# Substitutions in a helical minibinder against Cas2

The starting design was a 79-residue helical minibinder that laid its first and third helices across the β-sheet of its target, the bacterial CRISPR-associated endoribonuclease Cas2.

Target sequence: MLVIITYDVNVTSQGGARRLRKVSKACQNYGQRVQNSVFECVLDSTQLKQLKIQLTEIIDQDKDSLRFYNLGKNYKTKVDHIGVNNSYDIDEPLIF

Starting binder sequence: SEKAREEMKDILRQAVIILSEVVVHAGGRPEDRAILEKHRGQLENVLDHASMKEMYAFLWQVMQAVIEIPRRYFRRKNQ

On binder helix 1, Ile11, Gln14, Ile17 and Ile18 covered a patch formed by target Leu2, Tyr69, Leu71 and Lys78. On helix 3, Trp60, Met63, Val66 and Ile67 lay over a largely hydrophobic surface that included target Ile4, Thr6, Val34, Val38 and Tyr69. Binder Tyr56 and Gln64 hydrogen-bonded to target Glu40 and Gln35, respectively, and binder Arg71 formed a salt bridge with target Asp8.

All structures and binding changes described here were computed predictions, not experimental observations. Each trial was built on the current lead and compared with it, beginning with the starting design.

## Trial 1: W60Y/R71I

W60Y/R71I scored far below the starting design. Trp60 on binder helix 3 had rested against target Ile4, Val34, Val38 and Glu40, while Arg71 in the following loop paired with target Asp8. The variant could not be placed reliably. Tyrosine covers less surface than tryptophan and isoleucine cannot form a salt bridge, so either substitution could have contributed.

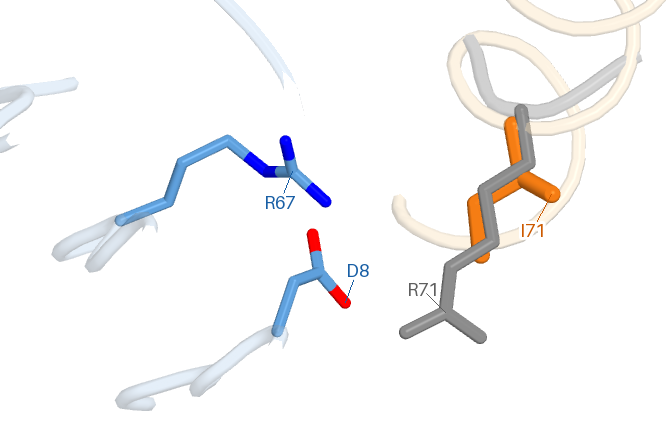
R71I near target Asp8 and Arg67, overlaid on the earlier pose, with the old side chain gray, the new one orange and target residues blue. Only one of the repeated predictions is pictured each time, with dashes for its possible hydrogen bonds; the discussion ignores those that don't recur across predictions.

## Trial 2: A15R/V22A

Predicted binding was far weaker with A15R/V22A, both on helix 1. Binder Ala15 had just grazed target Leu71, and binder Val22 had no persistent contact. No dependable binding geometry emerged. A long, charged arginine may have fitted poorly beside the hydrophobic patch, although an effect of the smaller residue 22 on the binder's fold could not be excluded.

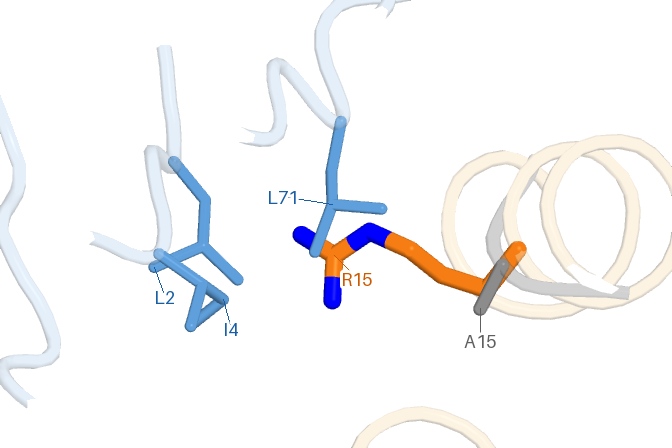
A15R overlaid on the earlier pose, with target Leu2, Ile4 and Leu71.

## Trial 3: E68Q/F74S

The calculation favored E68Q/F74S, which became the current lead. Position 68 on helix 3 made no lasting target contact as either residue. In the binder's C-terminal loop, Phe74 had also been unengaged, whereas Ser74 brushed target Ser87 and Tyr88. The pair removed a negative charge and a bulky aromatic group, but such faint contacts did not explain the gain.

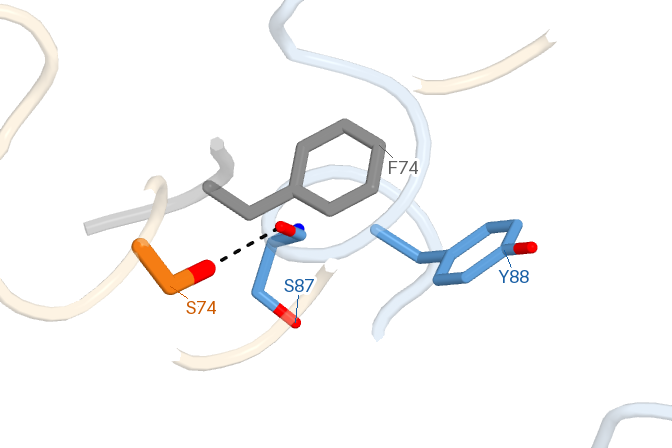
F74S beside target Ser87 and Tyr88, with the old binder overlaid on the new pose.

## Trial 4: D10R/A26L

D10R/A26L was predicted to be deleterious. On helix 1, position 10 only skimmed target Lys73 before and after, while Leu26 reached target Tyr88, which alanine had not, and the binder shifted. Placing arginine near a lysine may have been electrostatically unfavorable, or the new leucine contact may have drawn the helix out of a better position.

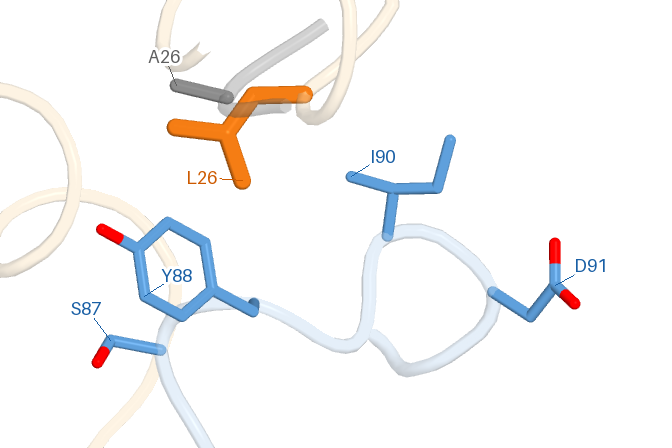
A26L with target Ser87, Tyr88, Ile90 and Asp91.

## Trial 5: E21W/A26K

E21W/A26K scored below the current lead. Glu21 on binder helix 1 had lightly touched target Lys78, and Ala26 had no regular partner. Now the tryptophan lay against target Ile90 and Leu94 and the lysine against target Tyr88. As in the previous trial, extra contacts with this part of the target came with a displaced binder, suggesting a cost to the fit elsewhere.

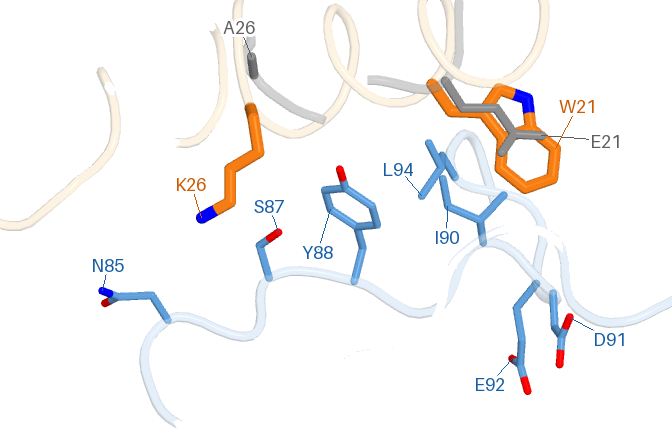
E21W/A26K among target residues including Tyr88, Ile90 and Leu94.

## Trial 6: I67Y/Y73H

I67Y/Y73H was strongly disfavored by the calculation. Ile67 on binder helix 3 had sat against target Thr6 and Val38, while binder loop residue Tyr73 made no sustained contact. The variant's placement was uncertain. A plausible reading is that tyrosine was too large for the space between helix and sheet, though it was not tested alone.

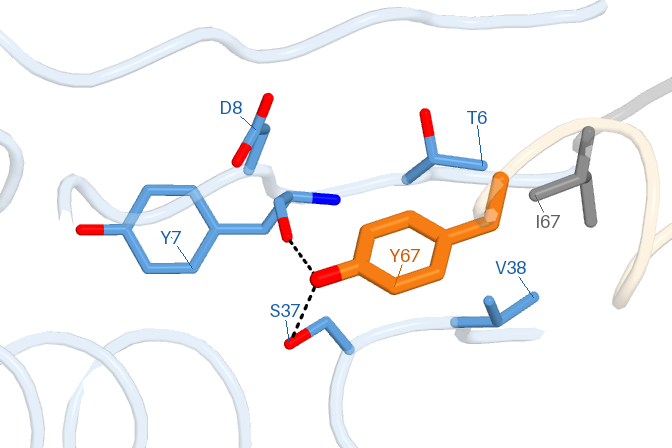
I67Y with target Thr6, Tyr7, Asp8, Ser37 and Val38.

## Trial 7: Q64G/V66A

Predicted binding was stronger with Q64G/V66A, and both helix 3 substitutions were carried forward. In the preceding lead, binder Gln64 had only a marginal contact with target Gln35, which glycine gave up. Binder Val66 had leaned on target Tyr69, which alanine scarcely reached.

The binder settled differently. Its Gln14 gained a hydrogen bond to target Lys78, its Ile18 gained packing against target Leu71, and its Ile67 exchanged target Val38 for Tyr69, while its Met63 left target Leu71. Smaller side chains may have let both helices seat better, outweighing glycine's usual cost to helix stability.

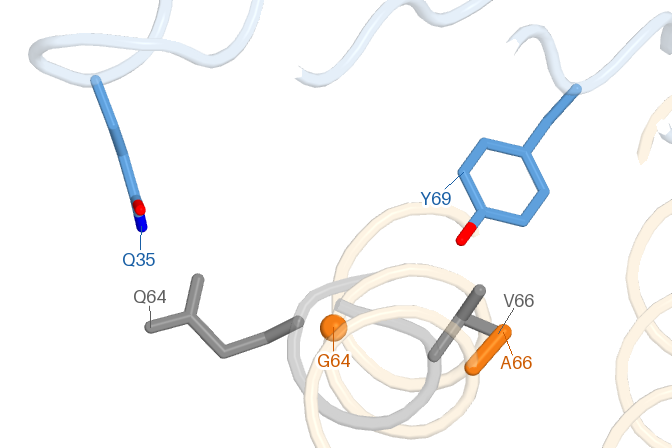
Q64G/V66A with target Gln35 and Tyr69.

## Trial 8: I18D/R75S

I18D/R75S scored far below the current lead. Ile18 on binder helix 1 had nestled among target Tyr69, Leu71 and Lys78, whereas binder loop residue Arg75 had no stable contact. The model found no convincing arrangement for the variant. Burying aspartate against a ring and a leucine would strip water from its charge, making that substitution the likelier cause.

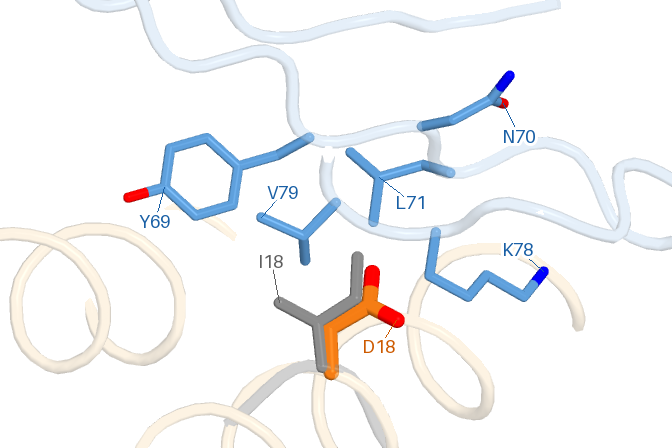
I18D overlaid on the earlier pose, near target Tyr69, Leu71 and Lys78.

## Trial 9: Q14H/K77R

The calculation disfavored Q14H/K77R. Gln14 on binder helix 1 had lain along target Leu71 and Lys73 and hydrogen-bonded to Lys78. Histidine kept the Lys73 contact but bonded to the Leu71 backbone instead. Binder loop position 77, previously free, now grazed target Tyr88, Asp89 and Ile90, and binder His25 gained a hydrogen bond to the backbone of target Leu94. These additions apparently did not make up for what glutamine had supplied.

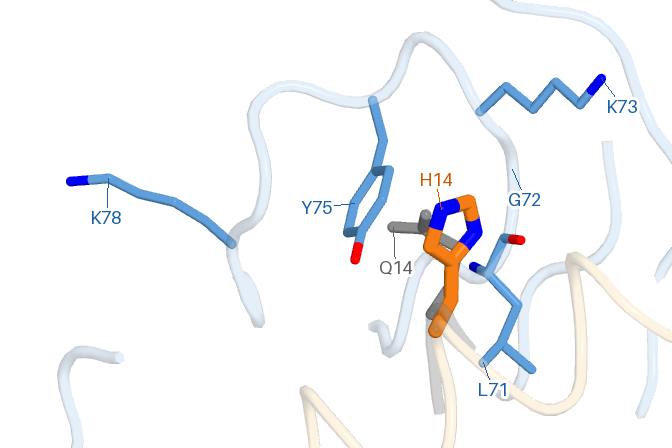
Q14H with target Leu71, Gly72, Lys73, Tyr75 and Lys78.

## Trial 10: R71Q/R72D

R71Q/R72D was predicted to be beneficial and became the current lead. The binder shifted and lost the salt bridge from its loop residue Arg71 to target Asp8. The glutamine made only glancing contacts with target Arg67, Tyr69, Asn85, Ser87 and Leu94. Binder Asp72 just reached target Asn85, where arginine had had no consistent partner. A less positive loop might have sat more comfortably near target Arg67, but the contacts gave no clear explanation.

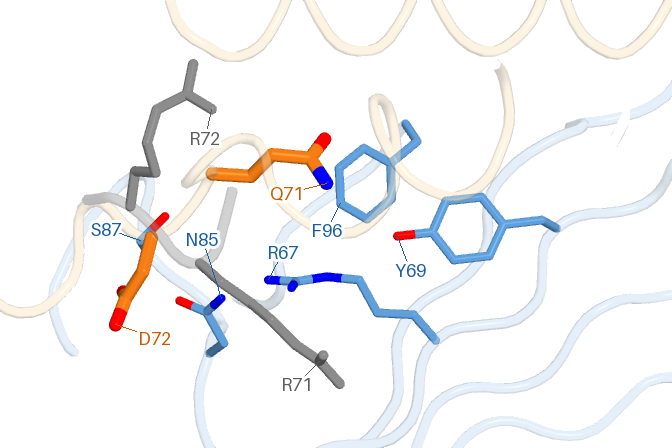
R71Q/R72D near target Arg67, Tyr69, Asn85 and Ser87, with the old binder overlaid on the new pose.

## Trial 11: Q14S/D72K

With Q14S/D72K, predicted binding was weaker. Binder Ser14 still touched target Leu71 and bonded to the Gly72 backbone, but lacked glutamine's contacts with target Lys73 and Lys78. The binder moved, its Ile17 came off target Lys78, and its residue 72 lost the faint contact with target Asn85. Serine was probably too short to span the site, and the added positive charge in the loop may also have mattered.

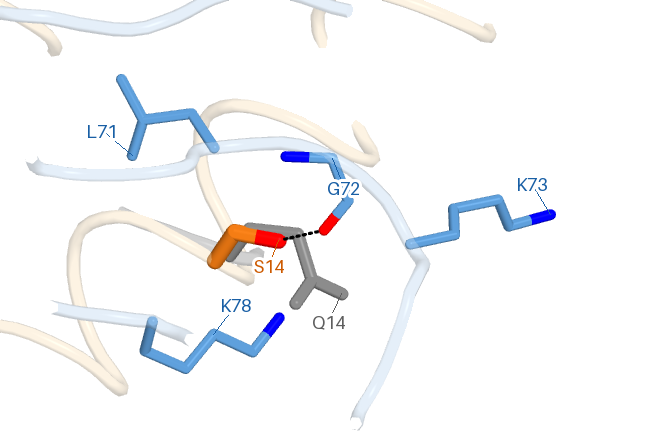
Q14S with target Leu71, Gly72, Lys73 and Lys78.

## Trial 12: D10P/I67V

D10P/I67V was predicted to be highly deleterious. Binder Asp10 had by now formed a salt bridge with target Lys73, which proline abolished. On binder helix 3, Val67 retained target Thr6 but lost Tyr69.

Elsewhere, binder Ile11 left target Leu71, and the hydrogen bonds from binder Gln14 and Tyr56 to target Lys78 and Glu40 disappeared. Gln14 bonded to the backbone of target Asn70 instead, and binder Met63 regained target Leu71. Proline may have distorted helix 1, compounding the direct losses.

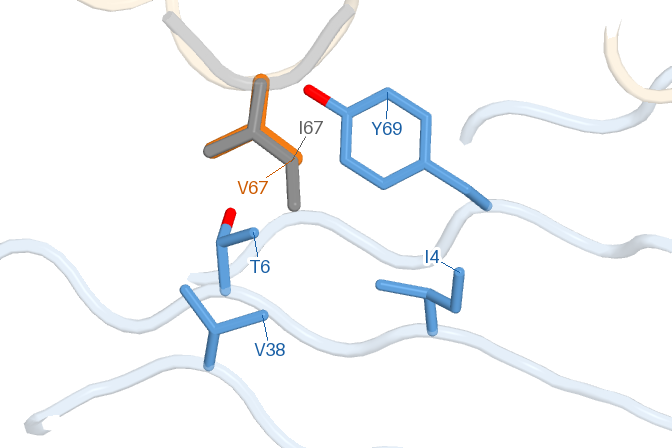
I67V with target Ile4, Thr6, Val38 and Tyr69.

## Trial 13: I17E/L59W

The calculation heavily disfavored I17E/L59W. Ile17 on binder helix 1 had rested on target Lys78, and Leu59 on binder helix 3 on target Leu71. The new contacts could not be assigned with confidence. Tryptophan may have crowded the interface, while glutamate, despite its complementary charge, would be a poor cover for the hydrocarbon portion of a lysine.

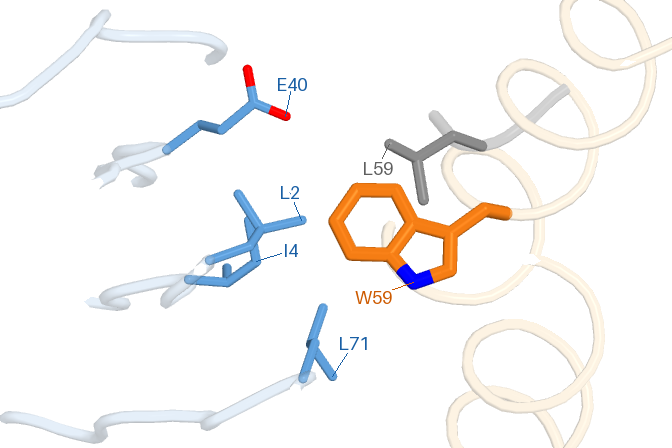
L59W with target Leu2, Ile4, Glu40 and Leu71.

## Trial 14: L59E/R76N

L59E/R76N made predicted binding far weaker. Binder loop residue Arg76 had not engaged the target, so the loss of binder Leu59 against target Leu71 was the more obvious suspect, although no reliable pose was available to check. Together with the previous trial, this suggested that position 59 needed a nonpolar side chain of moderate size.

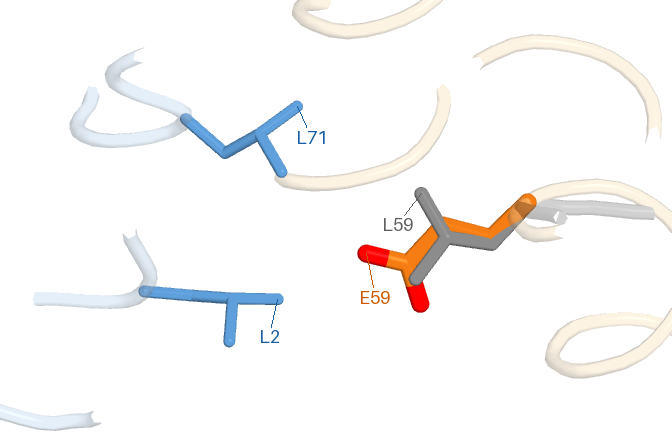
L59E overlaid on the earlier pose, with target Leu2 and Leu71.

## Trial 15: N45D/Y73D

N45D/Y73D was predicted to be roughly neutral, and the current lead was kept. Position 45 on binder helix 2 stayed out of the interface. In the binder's loop, Asp73 lost tyrosine's slight contact with target Asn85, while binder Gln71 settled against target Arg67. Such tolerance was consistent with the peripheral location of both substitutions.

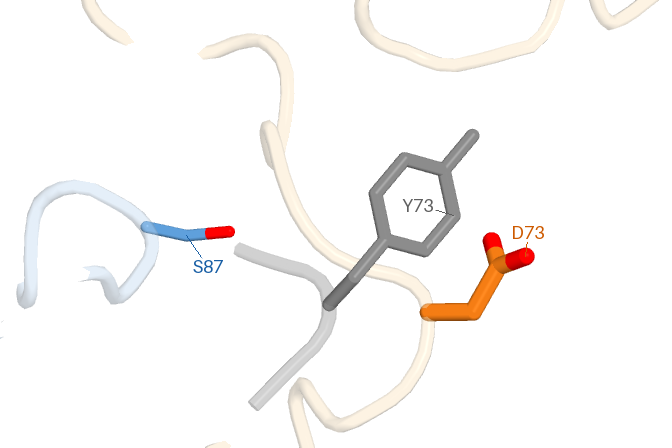
Y73D with target Ser87.

## Trial 16: Q71R/Y73D

Q71R/Y73D scored about level with the current lead and was not retained. Both binder loop positions lost their light contacts around target Asn85, and the restored arginine did not recover its salt bridge to target Asp8. Glutamine at position 71 therefore seemed dispensable in this setting, a reason not to credit it alone for the result of trial 10.

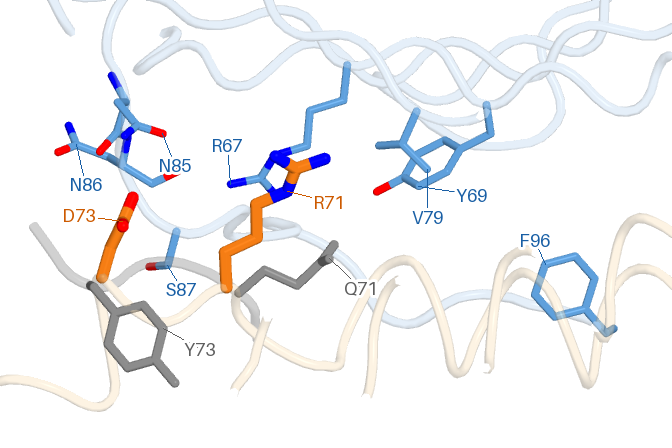
Q71R/Y73D among target residues including Arg67, Tyr69, Asn85 and Ser87.

## Trial 17: Q14N/S74W

Q14N/S74W was disfavored by the calculation. Binder Asn14, one methylene shorter than glutamine, bonded to the backbone of target Gly72 in place of the contacts with Leu71, Lys73 and Lys78. Binder Ser74 had only brushed target Asn85, whereas tryptophan pressed against Asn85 and Ser87, and the binder shifted. The added loop packing may have been too little compensation, or may itself have disturbed the fit.

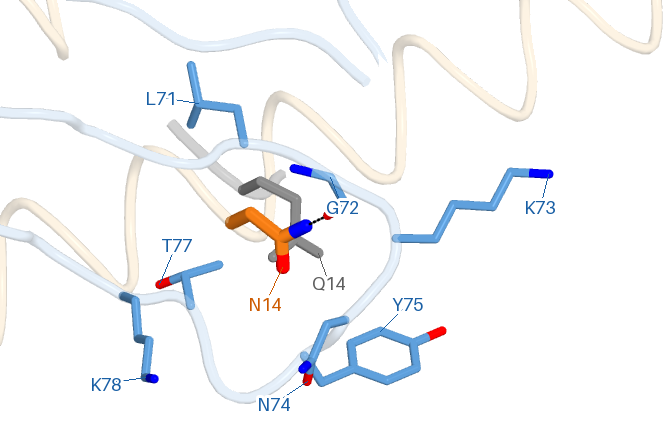
Q14N among target residues including Leu71, Gly72, Lys73 and Lys78.

## Trial 18: I18T/D72L

Predicted binding was much weaker for I18T/D72L. Binder Ile18 had been well packed against target Tyr69, Leu71 and Lys78, while binder Asp72 hardly met target Asn85. The variant had no trustworthy pose. Threonine keeps isoleucine's β-branching but is smaller and polar, so this result, like the one with aspartate, pointed toward a need for hydrophobic bulk at position 18. Neither trial isolated that effect.

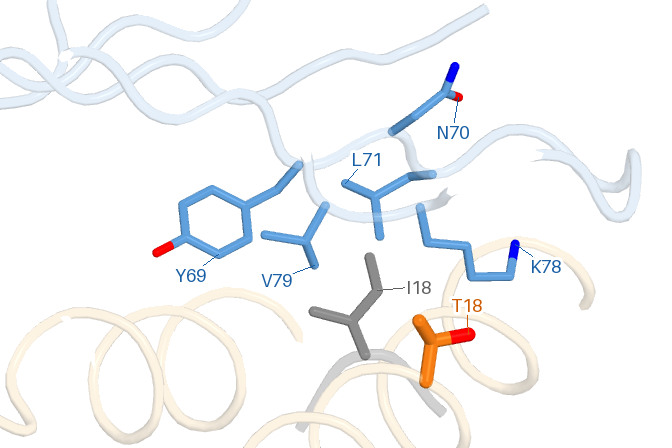
I18T overlaid on the earlier pose, near target Tyr69, Leu71 and Lys78.

## Trial 19: Q14N/I17D

Q14N/I17D scored below the current lead. In a shifted pose, binder Asn14 hydrogen-bonded to target Lys78 and the backbones of Leu71 and Gly72, but lacked glutamine's packing. Binder residue 17 moved from target Lys78 to Phe96, and binder Trp60 gained a hydrogen bond to target Glu40. Interface hydrogen bonds largely replace bonds to water, which may be why they did not offset the lost packing.

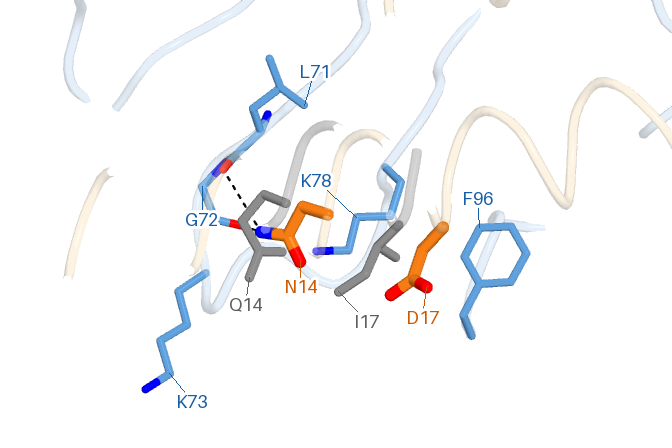
Q14N/I17D with target Leu71, Gly72, Lys73, Lys78 and Phe96.

## The final design and the target's preferences

The best design in the series came from trial 10. It carried Q64G/V66A/E68Q/R71Q/R72D/F74S, scored far above the start and had a confidently predicted interface.

Final binder sequence: SEKAREEMKDILRQAVIILSEVVVHAGGRPEDRAILEKHRGQLENVLDHASMKEMYAFLWQVMGAAIQIPQDYSRRKNQ

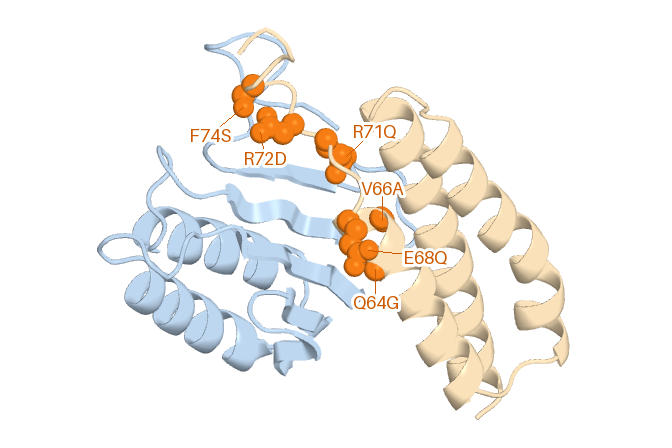
The whole final complex, with the target pale blue, the binder pale orange and the side chains that differ from the start as orange spheres.

The predictions favored a closely fitted hydrophobic face over the Cas2 sheet and the neighboring target Leu71. Binder Ile11, Ile17 and Ile18 supplied it on helix 1, with Leu59, Trp60, Met63 and Ile67 on helix 3. Medium-sized aliphatic side chains appeared to suit positions 17, 18, 59 and 67, and a large aromatic ring position 60. Small residues were favored as a pair at 64 and 66.

Around that face, the favored design paired binder Asp10 with target Lys73, binder Tyr56 with target Glu40, and binder His25 with target Tyr88. Binder Gln14 was long enough both to pack along target Leu71 and Lys73 and to bond to Lys78, and every variant replacing it scored lower. The binder's C-terminal loop did well with polar residues making only light contacts.

The predictions argued against charged or polar residues in the hydrophobic face, oversized rings at binder positions 59 and 67, arginine at 15, proline within helix 1, and larger side chains reaching out from 21 and 26. Because substitutions always came in pairs, these preferences for individual positions remain inferences.